The target was a hydrogenase maturation protease from Bacteroidota.

Target sequence: MKKILVYGYGNPGRQDDGLGVLCAQKVKQWAEKHFPETIDVDMNYQLNIEDAEKISHYDQVIFADASQEAISKYDLTLLEPSSTQLEFTMHAVSPAYVLHLCQTLFGKSPQSLLLHIRGYQWGMQEGITEKARQNLEESCQVITRLIENNLSNN

Starting binder sequence: SEERIEEVKEKIEVIESYIAQIMARIEEIEEKLKEEDDDEERERLRRLKRYLKRLLEEAIELLEEELN

Modelled complex:
């Protein structure tokens, strides 16, 4: 049985920085109704070093995060492992580094995708902007459709 | 061969970095436990700490295997 993890991260207390967590929450509600044994969903402020072992149990992983970059609405890309850590923190690891550790330490290579959802405001306040909400809805539809297609073709 | 030796050296460096990061993560959880009053959150943190200690033990065993 194919096992899929959707992992959303970010800070909901910083407006649109909550997009990854909100995406994971929407996917979780959908998955519990439709694929409760196949899809796990996780949420956190940030990725952590232990996530390298966590993802080793899955065939596919979709990471969801907010983006400050001026992308069109969201961007969904194939994630490649990288031994390079982000310079700003040793405690907040990138998804590419998590995948690198997973491969090197546990010999596992889940097919990993990175979803970046465009955000617009980042103040110390809960609640996402209306533009970010539209991007969130569209990206969640893409993710759930992609998962359904992957599971149907098996 | 020289390629095999270099691959082992690189893996050892990754394991050592991972061990250091797990240890730092455990310290972070211990600091959070000092200030957390909610029983459910405290139990979550204790479970996480036990998991991290297991990962640390396994990583140390992996390092020992590569050094032999």
């Amino acid at each position: 049985m194919k096992k899929i993890l959707v992992y959303g991260y970010g800070n909901p207390g910083r407006q649109d920085d909550g997009l990854g967590v909100l995406c994971a929450q929407k996917v979780k509600q959908w998955a519990e109704k439709h694929f409760p044994e196949t899809i796990d969903v996780d949420m956190n402020y940030q990725l952590n070093i232990e996530d390298a072992e966590k993802i080793s149990h899955y065939d596919q992983v979709i990471f969801a995060d907010a983006s400050q970059e001026a992308i069109s609405k969201y961007d969904l890309t194939l994630l490649e492992p990288s031994s390079t850590q982000l310079e700003f923190t040793m405690h907040a690891v990138s998804p590419a580094y998590v995948l690198h550790l997973c491969q090197t330490l546990f010999g596992k290579s889940p097919q990993s995708l990175l979803l970046h959802i465009r955000g617009y405001q980042w103040g110390m306040q809960e609640g996402i902007t209306e533009k970010a909400r539209q991007n969130l809805e569209e990206s969640c539809q893409v993710i759930t459709r992609l998962i359904e297609n992957n599971l149907s073709n098996n | 061969s020289e390629e095999r030796i270099e691959e082992v050296k690189e893996k050892i460096e990754v394991i050592e970095s991972y061990i250091a990061q797990i240890m730092a993560r455990i310290e972070e959880i211990e600091e959070k436990l000092k200030e957390e009053d909610d029983d459910e959150e405290r139990e979550r943190l204790r479970r996480l700490k036990r998991y991290l200690k297991r990962l640390l033990e396994e990583a140390i065993e992996l390092l020992e295997e590569e050094l032999n």

All structures and effects below come from computational modelling of the complex, not from measurement.

Design 1 mutated I to L at position 22 of the binder, and predicted affinity increased. Both side chains, in the first helix, only grazed target I49. Leucine branches farther from the backbone and generally suits a helix better, which may have helped, but the contacts showed no cause. This design became the baseline.

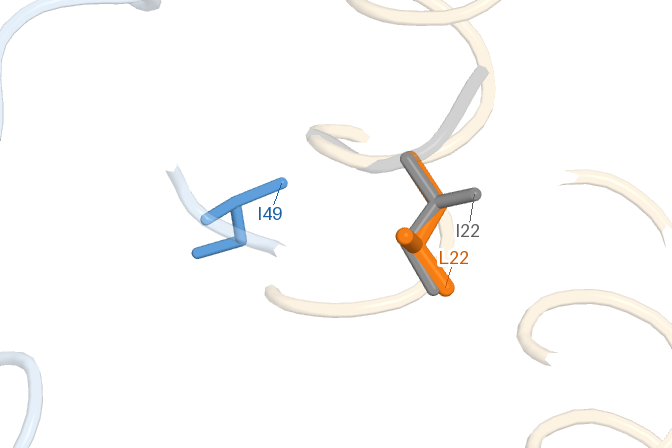
I to L at position 22 beside target I49, with the old side chain in gray, the new one in orange and the target's residues in blue. Each close-up shows one of several predicted models, with close polar atoms joined by dashes; a bond that most other predictions lack is treated as absent in the text.

Design 2 changed E to V at position 28, in the first helix, and was predicted to be deleterious. The glutamate had made no lasting contact, whereas valine lay against target M90. Binder Q21 gained contact with target F88 but lost its hydrogen bond to target Y97, a trade that may have been unfavorable. The baseline was kept.

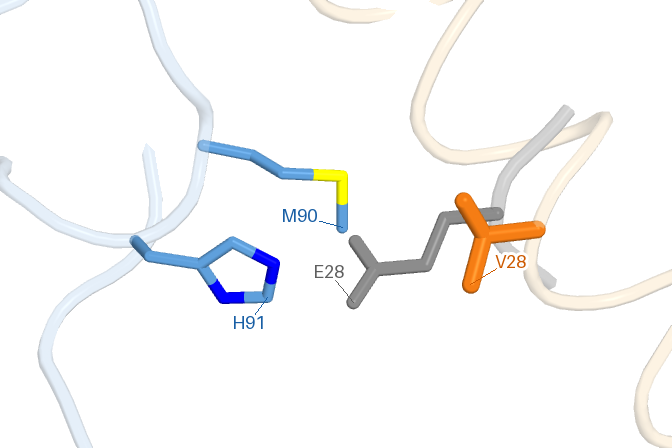
E to V at position 28, with target M90 and H91.

In design 3, V to T at position 14 decreased predicted affinity. Valine, on the first helix, had rested against target T104 and L105, and threonine kept only T104. The two are similar in shape, but threonine replaces a methyl with a hydroxyl, probably a poorer neighbor for leucine. Valine stayed.

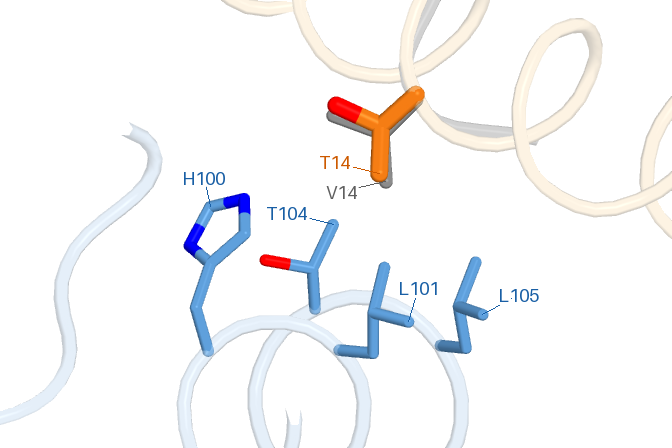
V to T at position 14, with target H100, L101, T104 and L105.

Design 4, K to D at position 11, was predicted to be very harmful and was dropped. Either residue merely brushed target T104, but binder I15, one turn along the helix, lost its contact with target L105. Reversing the charge, or introducing a weak helix former, may have unsettled this end of the interface.

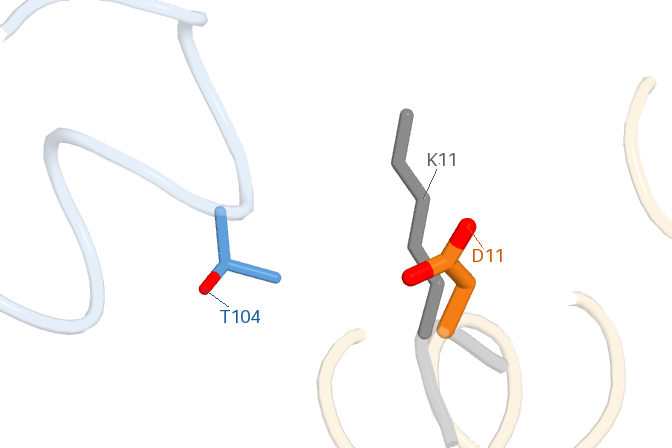
K to D at position 11, with target T104.

Predicted affinity fell sharply in design 5, with R to S at position 25. Arginine had reached from the first helix to target N48, I49 and E50, forming a salt bridge with E50. Serine, short and uncharged, held none of these contacts, which likely explained the drop. Binder Q21 also lost its hydrogen bond to target Y97, and binder Y51 its packing against target E53. Arginine was retained.

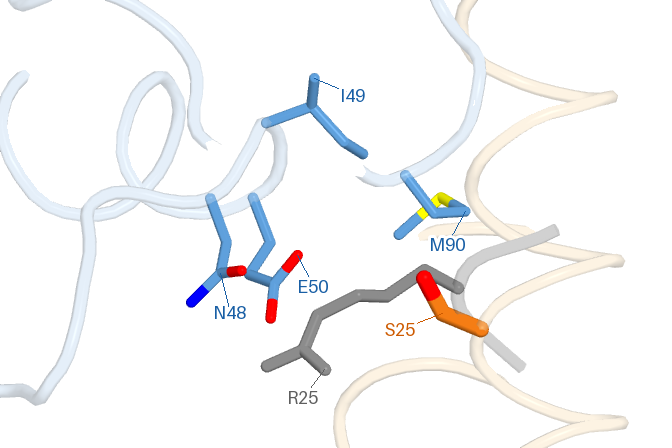
R to S at position 25, with target N48, I49, E50 and M90.

Design 6 introduced V to M at position 14, which was predicted to be strongly deleterious. Methionine kept target T104 and L105 and reached H100 and L101 as well. However, binder I15 came away from target L105, and binder Y51 no longer packed against target E53. The longer side chain seemed to gain local contacts at the expense of the overall fit, and it was not kept.

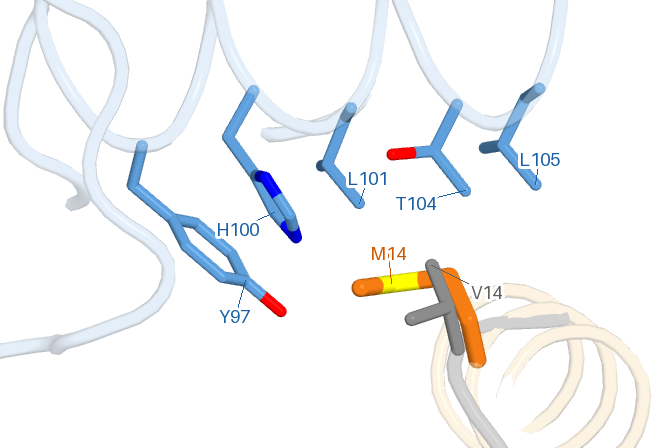
V to M at position 14, with target Y97, H100, L101, T104 and L105.

For design 7, the mutation was E to A at position 66, and predicted affinity decreased. Neither residue, near the end of the second helix, made steady contact with the target, so the contacts left the result unexplained. The baseline stood.

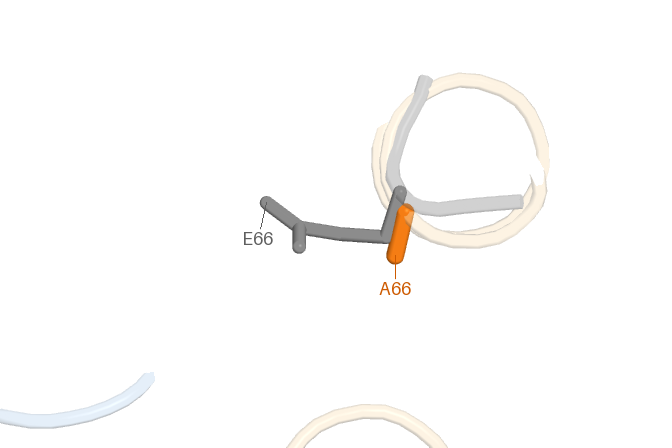
E to A at position 66, with no target residue near enough to be drawn.

Design 8 carried E to M at position 28 and was predicted to be harmful. Like glutamate, methionine found no stable partner on the target, while binder Y51 lost its packing against target E53. Any effect was presumably indirect, and the mutation was discarded.

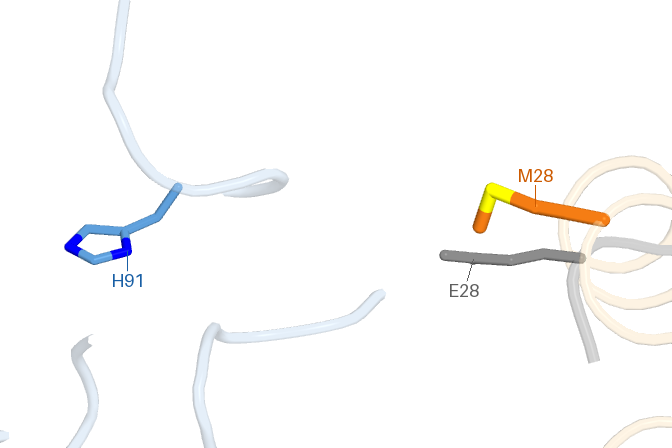
E to M at position 28, with target H91.

With V to F at position 14, design 9 showed a large decrease in predicted affinity. The binder could not be placed on the target with confidence, so no new contacts could be read. Together with the methionine result, this suggested little room for bulk where valine met target T104 and L105. Valine again stayed.

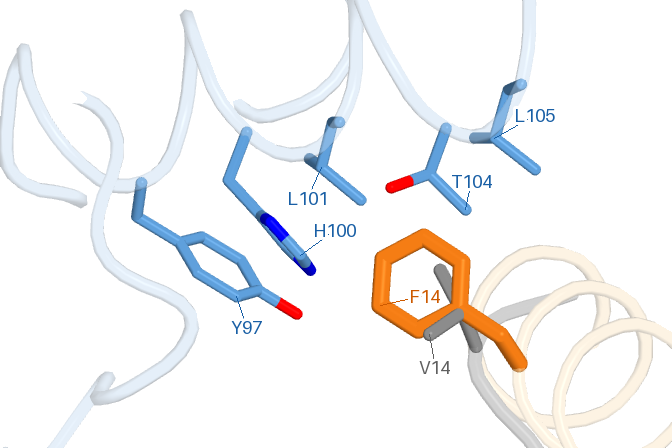
V to F at position 14, with target Y97, H100, L101, T104 and L105.

Design 10 combined V to I at position 14 with E to A at position 28, and the pair was predicted to be deleterious. Isoleucine preserved the contacts with target T104 and L105, and alanine, like glutamate, had no steady ones. Binder Q21 lost its hydrogen bond to target Y97, and binder Y51 its packing against target E53. Neither mutation could be blamed alone, and neither was kept.

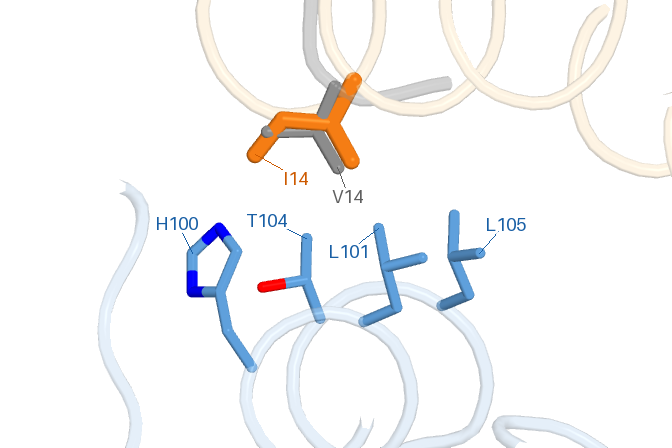
V to I at position 14, with target H100, L101, T104 and L105.

In design 11, E to R at position 28 lowered predicted affinity. Arginine gained a contact with target M90, while the hydrogen bond from binder Q21 to target Y97 disappeared. Valine had made the same exchange, suggesting that reaching M90 from here did not repay its cost. The baseline was unchanged.

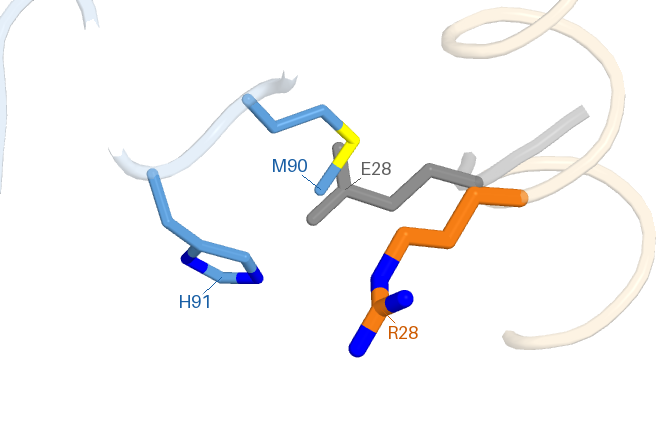
E to R at position 28, with target M90 and H91.

Design 12 changed R to T at position 25 and was predicted to be severely harmful. Threonine touched target M90 but gave up N48, I49 and E50, including the salt bridge. No losses appeared elsewhere this time, strengthening the inference that arginine's own reach and charge mattered. Arginine remained.

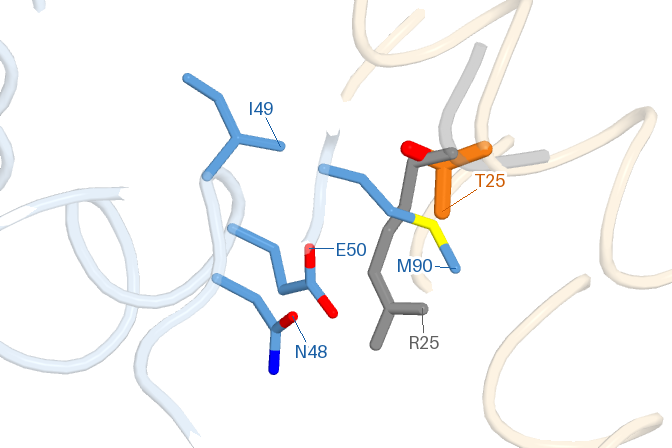
R to T at position 25, with target N48, I49, E50 and M90.

Design 13 paired E to Y at position 28 with K to L at position 49, and predicted affinity increased. Neither binder position, in the first and second helices respectively, made steady target contact before or after. Replacing two charged residues with more hydrophobic ones may have altered the binder's own packing, but the contacts gave no explanation, and the credit could not be divided. This design became the baseline.

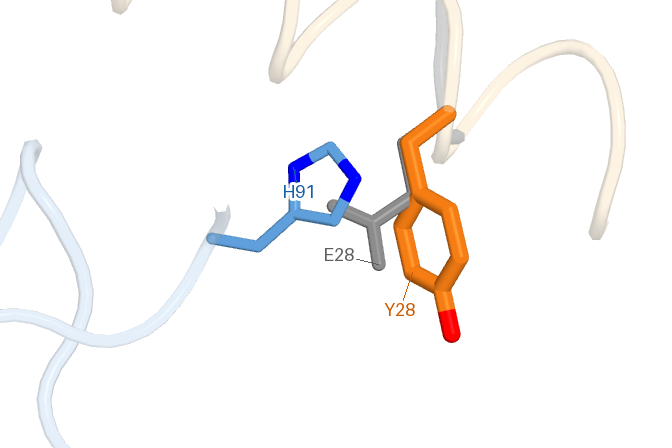
E to Y at position 28, with target H91.

Design 14 made two mutations, V to T at position 14 and E to A at position 27, which together were predicted to be harmful. Here threonine kept both target T104 and L105, and position 27, in the first helix, had no lasting contact either way. Threonine's polarity remained a plausible cause, given design 3, but alanine's part was not isolated. Both were dropped.

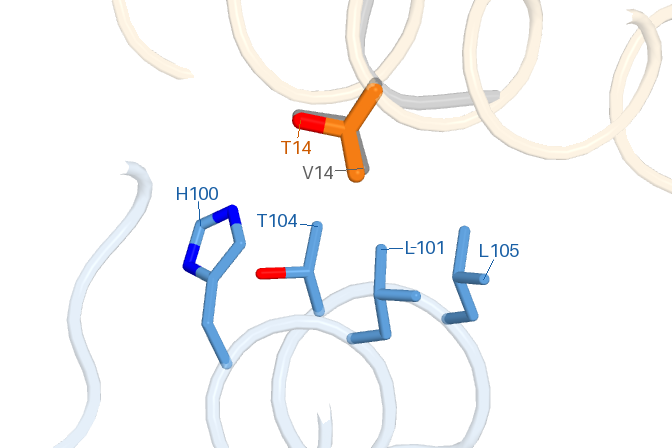
V to T at position 14, with target H100, L101, T104 and L105.

Predicted affinity decreased in design 15, which carried L to I at position 22 and L to K at position 49. Position 22 still only skimmed target I49, and binder position 49 still had no steady contact. The result agreed with the preference for leucine in design 1, but because both reversions came together, it did not establish what binder L49 contributed. Both leucines were retained.

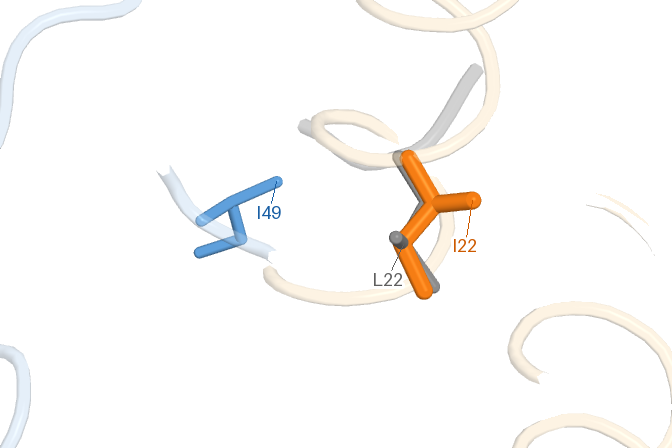
L to I at position 22, with target I49.

Design 16, L to E at position 62, was predicted to be deleterious. Leucine had packed against target L105 from the second helix, whereas glutamate made only glancing contact. A charged carboxylate was probably a poor match for this hydrophobic spot, and leucine stayed.

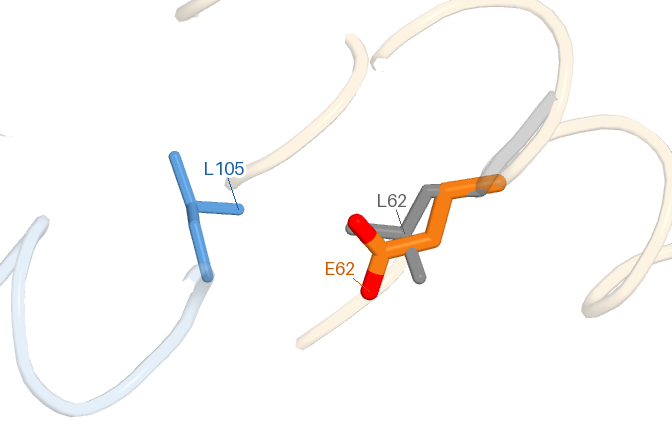
L to E at position 62, with target L105.

Design 13 was the best overall, with a confidently modelled interface and higher predicted affinity than the start. It carried I to L at position 22, E to Y at position 28 and K to L at position 49.

Final binder sequence: SEERIEEVKEKIEVIESYIAQLMARIEYIEEKLKEEDDDEERERLRRLLRYLKRLLEEAIELLEEELN

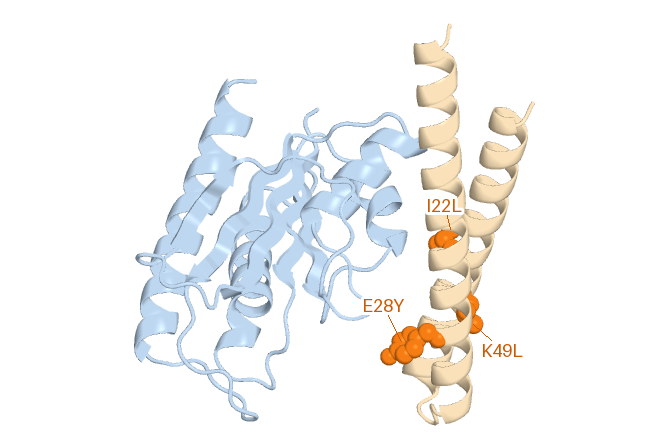
The final complex, with the target in pale blue, the binder in pale orange and the side chains that differ from the start as orange spheres.

For this target, the predictions favored a binder that covered a hydrophobic patch and engaged an acidic one. Binder V14, I15, Y18 and L62 gathered around target L105, with Y18 also contacting target I49 and F106. Position 14 did best with a small nonpolar side chain, and position 62 preferred leucine to glutamate. At the acidic patch, the long, positive binder R25 formed a salt bridge with target E50. Binder Y51 hydrogen-bonded to target E53, binder L52 and L55 packed against target E50, and binder Q21 hydrogen-bonded to target Q85 and Y97. Of these interface positions, only 14, 25 and 62 were varied, so the others' roles rested on modelled contacts alone.

Outside that core, the predictions favored keeping binder K11 and E66, and adopting L22 and the Y28 and L49 pair. They disfavored bulk or polarity at position 14, short uncharged residues at 25, acidic residues at 11 or 62, and new contacts gained at the expense of existing ones.